Substitutions in a minibinder against a tetratricopeptide repeat protein

The target is a tetratricopeptide repeat protein from Chloroflexota.

Target sequence: MTISDDGQSEANKSDIDFPPKTSDDFFRRGLKNAQLGILDKAVSDFEEAAWLDPENHEIQFNLGTAYLSMGDFEQAISNFSKAIKLKPDVADIYGNRAVAHAAIGQDIESEKDFDEAVRLGAPPDGLGVSNRLCEG

Starting binder sequence: SEADRQKLRRLRKFRSKAREVIEELEEQREEAEESDDDDAEERLRYIAHRLAQQENYLRIAERLIEQVEERLQ

The predicted pose of the binder on its target:
């Protein structure tokens, strides 16, 4: 037993020398892998981040977006739905879920989500930008 | 496979829809750029945001279409 087991900044060296350990570490690596187009590794990192921090809507949103980019639309919908439950006022989550719904032929659900995404980003009444454009 | 061909049809339909939305937003941008209305600058910011969203959706669809086409070759 040593008296000095409190004072060394081994955590600082661990940040430099070791793999991700926290939810945020995994999330940041997942973002990097997604930017590089390495989507399977991004999903793995985001899933670990979500397991460590299950109430973070950003993790669920990015996980869903990675699945969407891979063409796994049902899994993407699942993750976007979790993100919406956690934070229901983020327009982009509805917009991305709408893409996934359209890709699997769920046109009614896709239209509902596009409408909600437009509503959450809509200008004040009377501007002249048509909300119906997002519906097609 | 038939599942892949259906997926390709749906993605191509989505791509066409996204392109139509982008065209209408670009027309609205041109109209707002020529407008003397007090709210024109706010409308331009909203339109720019909407274009960025739609262009992102279009890029996703185009990537997915390419992937499915490669599988069907």
């Amino acid at each position: 037993m040593t008296i000095s087991d409190d004072g060394q900044s081994e955590a600082n060296k661990s940040d430099i020398d070791f793999p991700p350990k926290t939810s945020d570490d995994f999330f940041r690596r997942g973002l990097k892998n997604a930017q590089l187009g390495i989507l399977d590794k991004a999903v793995s990192d985001f899933e670990e981040a979500a397991w460590l921090d299950p109430e973070n809507h950003e993790i669920q949103f990015n996980l869903g977006t990675a699945y969407l980019s891979m063409g796994d639309f049902e899994q993407a919908i699942s993750n976007f739905s979790k993100a919406i439950k956690l934070k229901p006022d983020v327009a982009d989550i509805y917009g991305n879920r709408a893409v996934a719904h359209a890709a699997i032929g769920q046109d009614i659900e896709s239209e509902k989500d596009f409408d909600e995404a437009v509503r959450l980003g809509a200008p004040p009444d009377g501007l002249g930008v048509s909300n119906r454009l997002c519906e097609g | 496979s038939e599942a892949d061909r259906q997926k390709l049809r749906r993605l191509r339909k989505f791509r066409s829809k996204a392109r139509e939305v982008i065209e209408e937003l670009e027309e609205q941008r041109e109209e707002a750029e020529e407008s003397d209305d007090d709210d024109a600058e706010e409308r331009l910011r909203y339109i720019a945001h909407r274009l960025a969203q739609q262009e992102n959706y279009l890029r996703i669809a185009e990537r997915l279409i390419e992937q499915v086409e490669e599988r069907l070759q």

Every structure here is modeled, and every effect on binding is a prediction rather than a measurement.

The first trial changes the binder from Y to W at position 46 and N to L at position 56. Following these substitutions, the target is predicted to be bound less well than by the starting design, which remains the baseline. Binder Y46 rests against target G121, A122, P123 and V129, while N56 grazes target N96. The variant has no reliable bound pose. The larger ring may fit poorly, or leucine may be a poor neighbor for a polar amide, but the two effects cannot be separated.

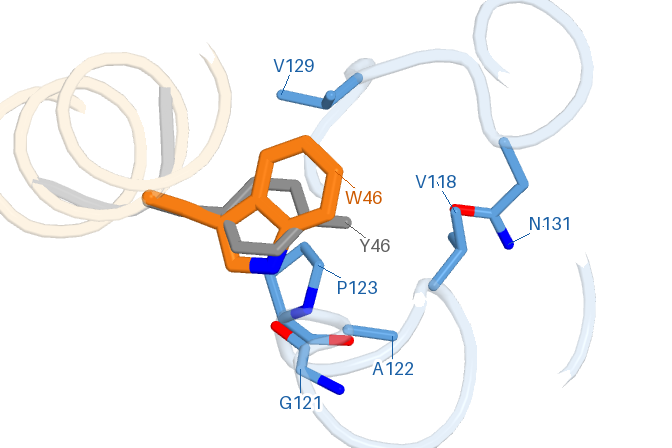
Y to W at position 46 near target G121, P123 and V129, with the old side chain gray, the new one orange and target residues blue. Only one of the repeated predictions is pictured each time, with dashes for its possible hydrogen bonds; the discussion ignores those that don't recur across predictions.

The next trial makes F to D at position 14 and K to R at position 17, both in the first helix. Judged against the baseline, the variant's predicted hold is looser, and it is set aside. Binder F14 lies on target V99 and F114, whereas K17 only brushes target E111, E135 and G136. The new contacts are uncertain, but burying a carboxylate on a nonpolar patch is a likely cost, since it must shed water without gaining a partner.

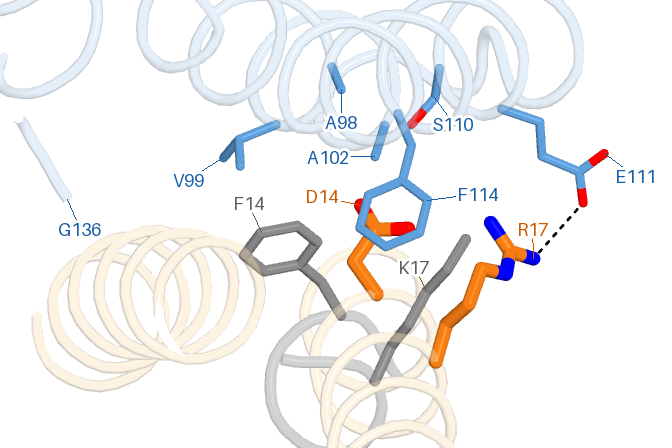
F to D at position 14 and K to R at position 17, with target V99, E111 and F114.

Another trial combines F to K at position 14, R to Q at position 43 and Q to L at position 54. With these in place, the modeled binder appears to underperform the baseline, which stands. In the second helix, the original R43 leans on target L127 and Q54 just reaches target F114. The variant cannot be placed with confidence. A charge facing target V99 and F114 from position 14 is again a suspect, although the other substitutions may contribute.

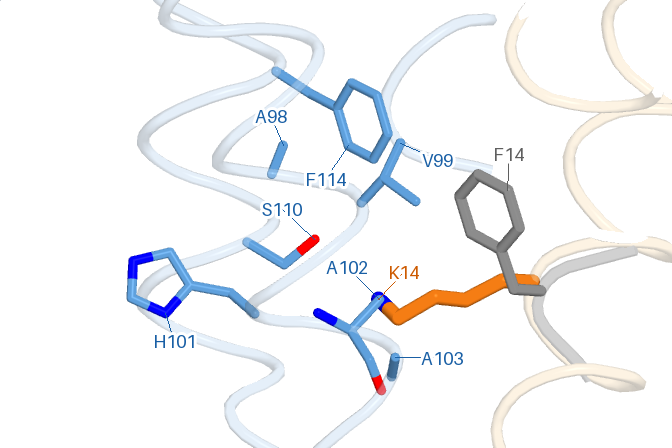
F to K at position 14, with target V99, A102 and F114.

The following trial pairs E to K at position 24 with L to A at position 25. This variant may well bind as tightly as the baseline, by prediction, and is not adopted. Neither original residue touches the target consistently; afterward, K24 skims target L133 and A25 stays clear. Binder L11, F14 and Q28 gain contacts with target A103, A102 and L133, respectively, and Y46 leaves target G121, with no evident net benefit.

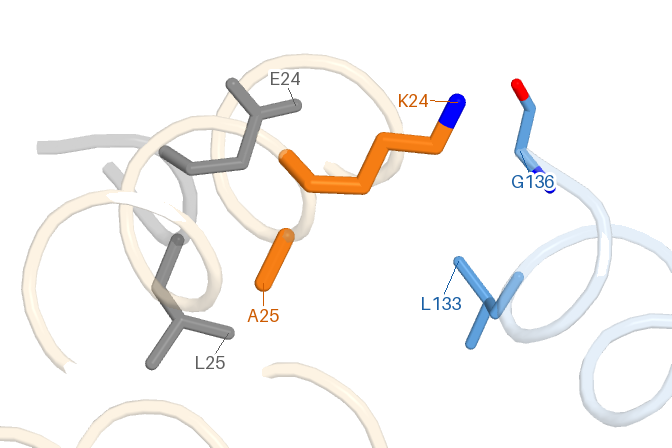
E to K at position 24 and L to A at position 25, with target L133 and G136.

Next come F to H at position 14 and E to D at position 42. Together they leave a weaker predicted binder, and neither is kept. Binder E42 has only a glancing contact with target L127, and the variant yields no dependable pose. Histidine keeps a ring at position 14 but adds polar nitrogens, which may suit target V99 and F114 poorly. Its effect is not isolated here.

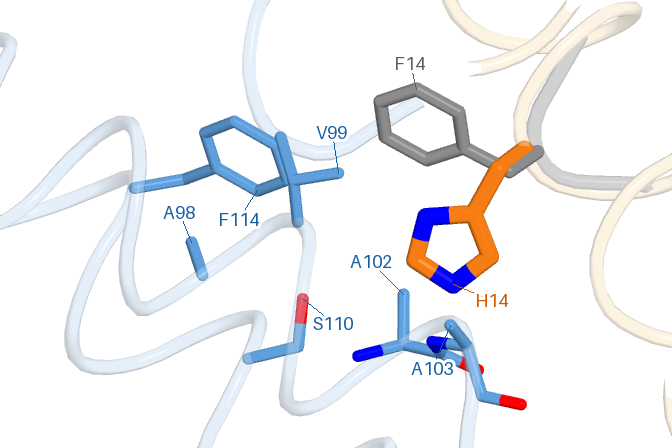
F to H at position 14, with target A98, V99 and F114.

A further trial makes E to I at position 24 and L to Y at position 64. The binder bearing both is expected to engage the target less tightly than the baseline does, so they are dropped. Binder E24 has no lasting partner, while L64, late in the second helix, meets target F73. Tyrosine could be too bulky there, though no trustworthy pose is available to confirm this.

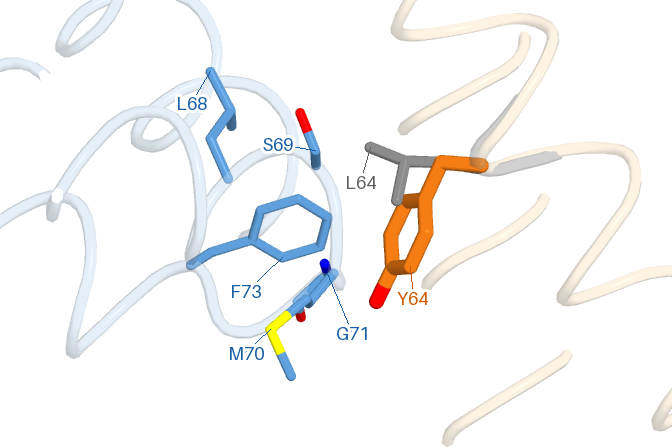
L to Y at position 64, with target L68 and F73.

The next trial introduces R to A at position 10 and H to T at position 49. Following these substitutions, the target is predicted to be bound far better, and the variant becomes the baseline. Binder R10 lies against target I104 and G105; A10 sits against target A102, G105 and D107 in a shifted pose. Binder Q6 gains a hydrogen bond to the backbone of target G105, and K7 and L11 meet target I104 and A103, while Y46 loses target G121. A methyl group in place of a long charged chain plausibly lets the first helix settle closer. Position 49 makes no steady contact in either form, but an indirect contribution remains possible.

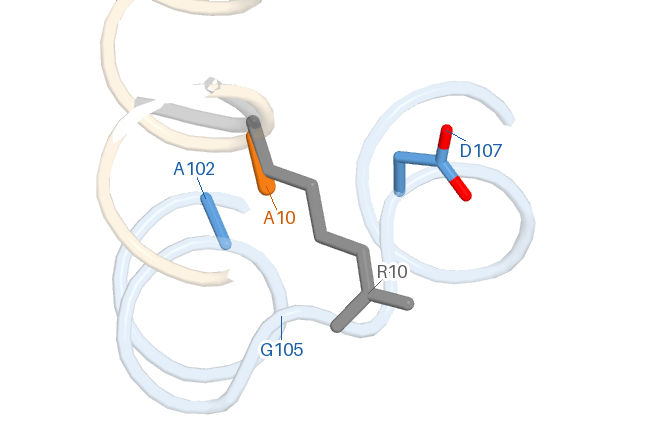
R to A at position 10, with target A102, G105 and D107.

On this baseline, a trial makes Q to H at position 53 and I to T at position 60. The variant's computed hold is far looser, and it is discarded. Binder Q53 touches target D92, and I60 spans target L68 and V99. Both substitutions alter the binding face of the second helix, but without a credible new pose the contacts do not explain the loss.

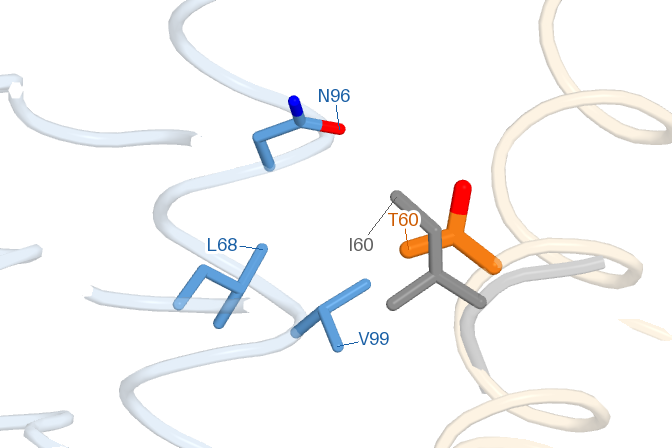
I to T at position 60, with target L68, N96 and V99.

Another trial joins Q to E at position 28, E to A at position 34 and Q to H at position 53. With these in place, the modeled binder appears to fall far short of the baseline, which is retained. Positions 28 and 34 lack steady target contacts before and after, and H53 meets target D92 as glutamine does. Binder Y57 gains target N96 and V99, while Q54 loses target F114. These modest changes do not account for so large a drop.

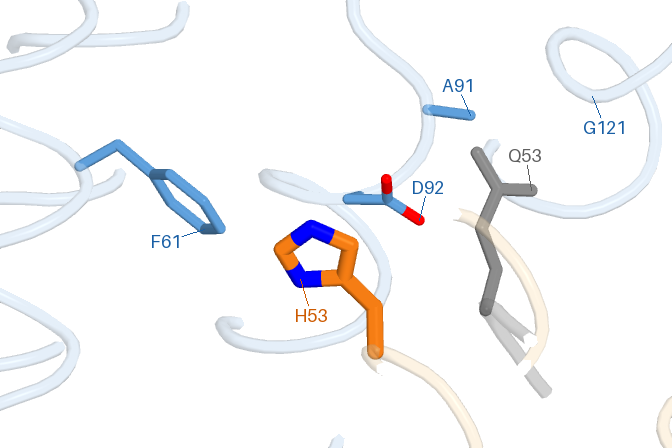
Q to H at position 53, with target A91 and D92.

The following trial is Y to T at position 46. Taken alone, this substitution may well leave predicted binding as tight as the baseline's, and it is not carried forward. Tyrosine here covers target P123 and L127, while threonine reaches only P123. The aromatic ring therefore seems dispensable beside this target loop.

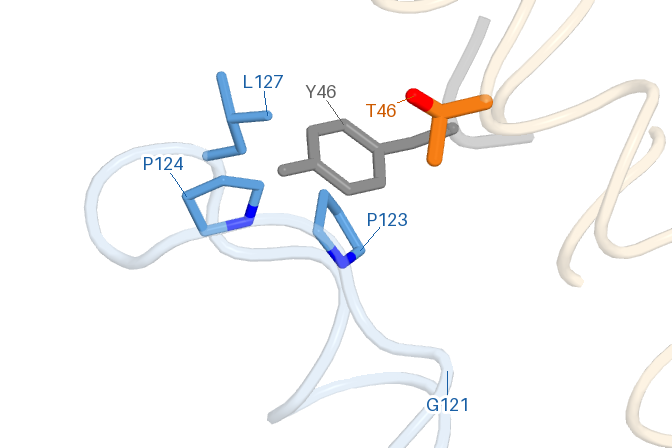
Y to T at position 46, with target P123 and L127.

Next, I to T at position 60 is tried by itself. It leaves a stronger predicted binder, which becomes the baseline. Threonine keeps the contact with target V99 and gives up target L68. A smaller, partly polar side chain may suit this spot, though the contacts alone do not explain the gain. The earlier loss alongside H53 evidently does not come from T60 alone.

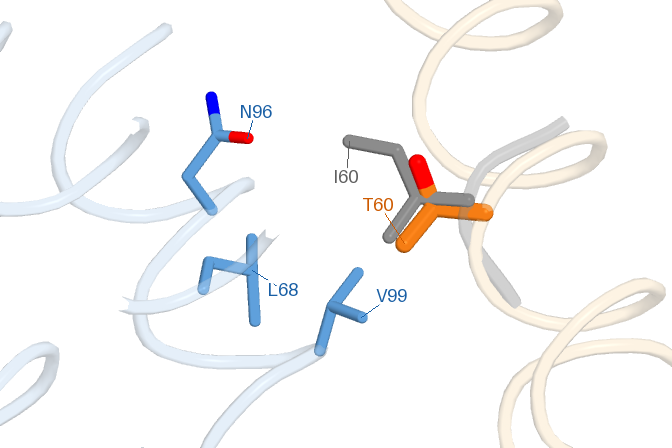
I to T at position 60, with target L68, N96 and V99.

A trial then combines A to V at position 18, Q to E at position 28 and Y to S at position 46. The binder bearing them is predicted to engage the target more tightly, and all three enter the baseline. V18, like alanine, touches target F114 and offers its ring more nonpolar surface. E28 gives up faint contacts with target V129 and S130. In the preceding baseline, Y46 hydrogen bonds to the backbone of target G121 and lies along G121 to P123 and L127; S46 keeps none of this.

Elsewhere, binder F14, Q53 and Y57 gain target A102, D92 and V99, respectively, while K7 loses target A103, and E42 and R43 lose target L127. Closer packing on the target's helices may outweigh the lost loop contacts, but no single substitution can take the credit.

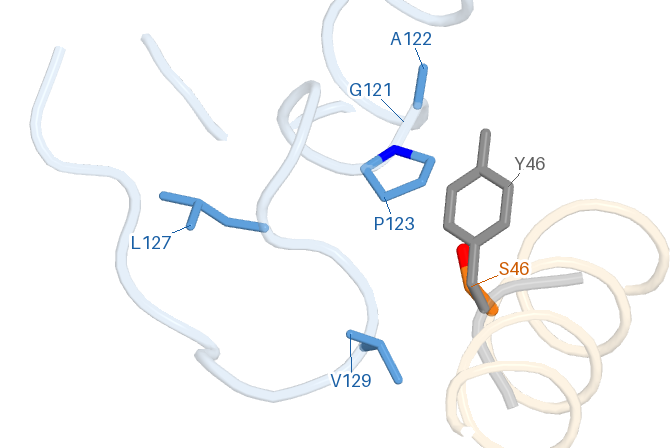
Y to S at position 46, with target G121, A122, P123 and L127.

The next trial makes I to L at position 47 and Y to T at position 57. Following these substitutions, the target is expected to be bound far less well, and the baseline holds. Binder I47 has no steady partner, but Y57 hydrogen bonds to target D92 and lies across target G95, V99 and F114. The variant's placement is uncertain. Threonine also has a hydroxyl, yet is probably too short to do both jobs.

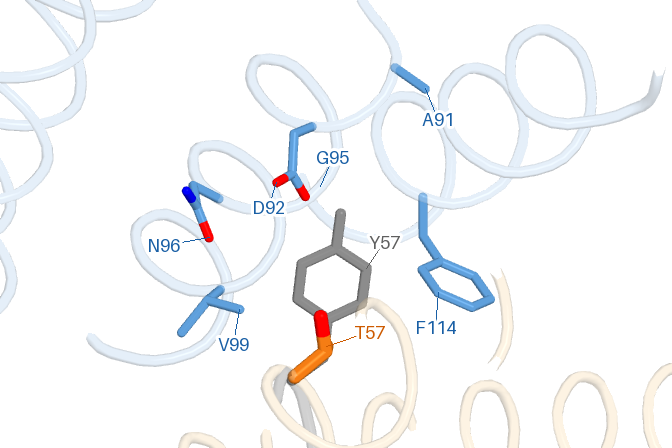
Y to T at position 57, with target D92, G95, V99 and F114.

Another trial brings together K to R at position 13, R to Q at position 50 and Y to T at position 57. Judged against the baseline, the predicted hold is far looser, and none is kept. In the baseline, K13 forms a salt bridge with target D107 and R50 rests on target G121. No convincing pose emerges for the variant. The missing tyrosine, shared with the previous trial, is the likeliest cause.

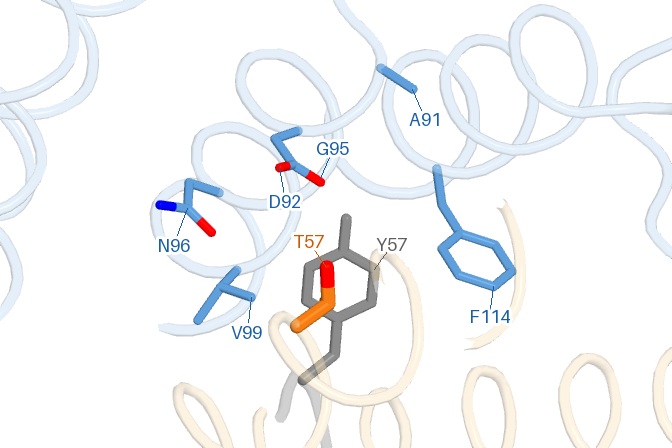
Y to T at position 57, with target D92, N96, V99 and F114.

The following trial makes R to Q at position 50, Q to H at position 53 and Y to T at position 57. With these in place, the modeled binder appears to underperform the baseline by a wide margin and is set aside. In a shifted pose, Q50 touches target G121 and A122, and H53 meets target A91 and hydrogen bonds to D92. T57 retains only target G95. Binder K7 moves from target I104 to F73, S46 reaches target P123, and Q6 loses target G105. A replacement hydrogen bond to D92 apparently cannot make up for the lost ring and the altered first-helix contacts.

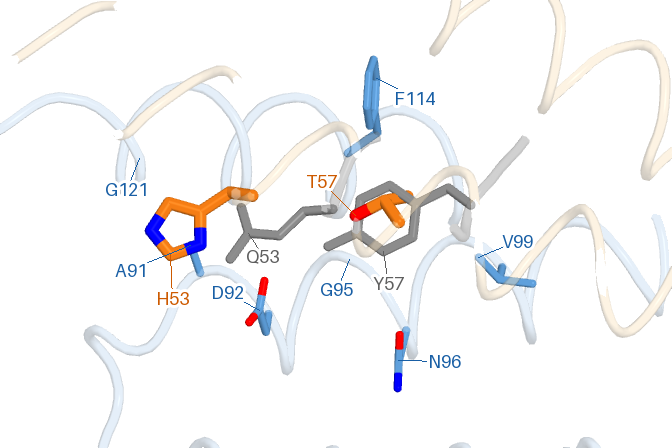
Y to T at position 57 and Q to H at position 53, with target A91, D92, G95 and V99.

Q to H at position 53 is then tried singly. Taken alone, it may well give predicted binding as tight as the baseline's, and glutamine stays. Either side chain lies against target D92. Histidine is thus tolerated here, which suggests that the losses in earlier trials containing it depend on the accompanying substitutions or on the baseline used.

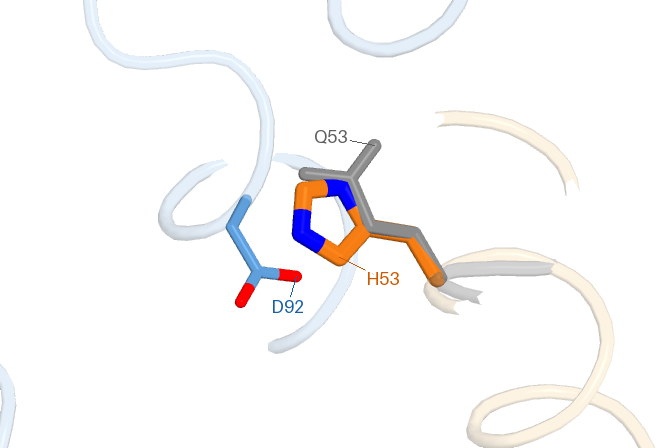
Q to H at position 53, with target D92.

Next come F to M at position 14 and D to W at position 39. They leave an equally good predicted binder, and the baseline is unchanged. M14 keeps target A98, V99 and A102 but loses F114, as does binder Y57. Position 39 has no consistent target contact with either residue. Set beside the aspartate, lysine and histidine variants, this suggests that position 14 needs nonpolar bulk more than an aromatic ring.

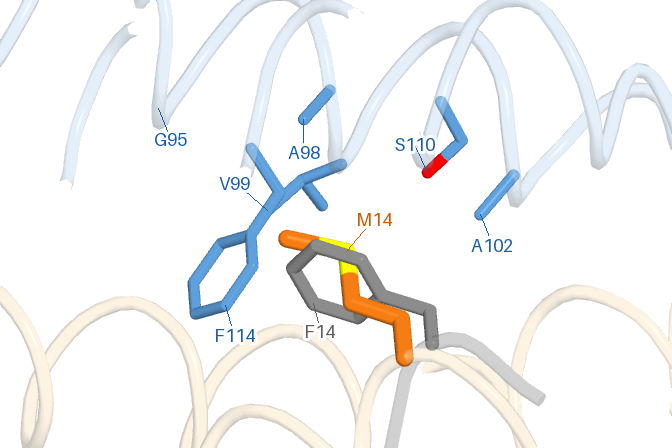
F to M at position 14, with target A98, V99, A102 and F114.

A further trial makes K to R at position 13. The binder bearing it is computed to engage the target about as tightly as the baseline does, so lysine remains. Arginine preserves the salt bridge with target D107 and adds one with target E111. The extra pairing may bring little because binder K17 already pairs with E111, or because water competes for these charges.

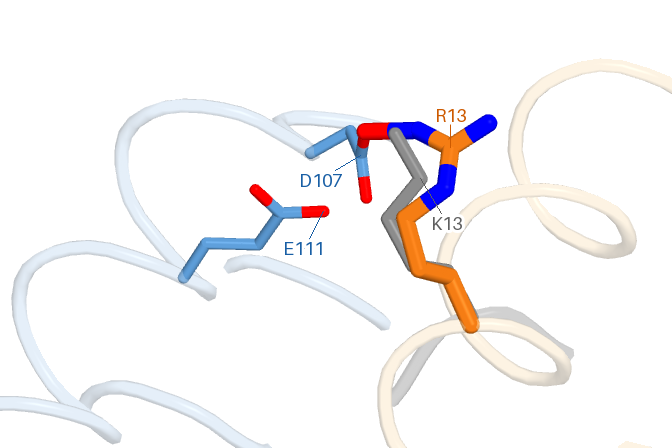
K to R at position 13, with target D107 and E111.

The best design carries R to A at position 10, A to V at position 18, Q to E at position 28, Y to S at position 46, H to T at position 49 and I to T at position 60. It is predicted to bind far better than the starting design, through a confidently modeled interface.

Final binder sequence: SEADRQKLRALRKFRSKVREVIEELEEEREEAEESDDDDAEERLRSIATRLAQQENYLRTAERLIEQVEERLQ

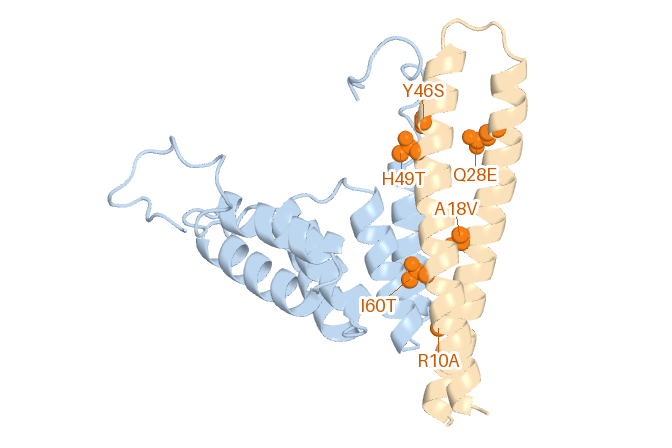
The final complex, with the target pale blue, the binder pale orange and the side chains that differ from the start as orange spheres.

The predictions favor a binder that covers the nonpolar surface around target V99 and F114 from both helices. Position 14 suits a large nonpolar residue, phenylalanine or methionine, and position 57 suits tyrosine, whose ring covers this patch while it hydrogen bonds to target D92. Binder V18, V21 and Q54 surround target F114, and L64 meets target F73. At position 60, beside target V99, threonine is preferred to isoleucine.

Along the first helix, the favored arrangement has a small residue at position 10, with Q6 bonded to the backbone of target G105 and K7 and L11 packed nearby. Positive side chains at positions 13 and 17 complement target D107, E111 and D115, although an extra salt bridge brings no predicted gain. Position 46 can be small and need not touch the target. The predictions argue against charged or polar residues at position 14 and a short side chain at position 57 and, more tentatively, against extra bulk at positions 46 and 64, though each of these cautions rests on substitutions made in combination.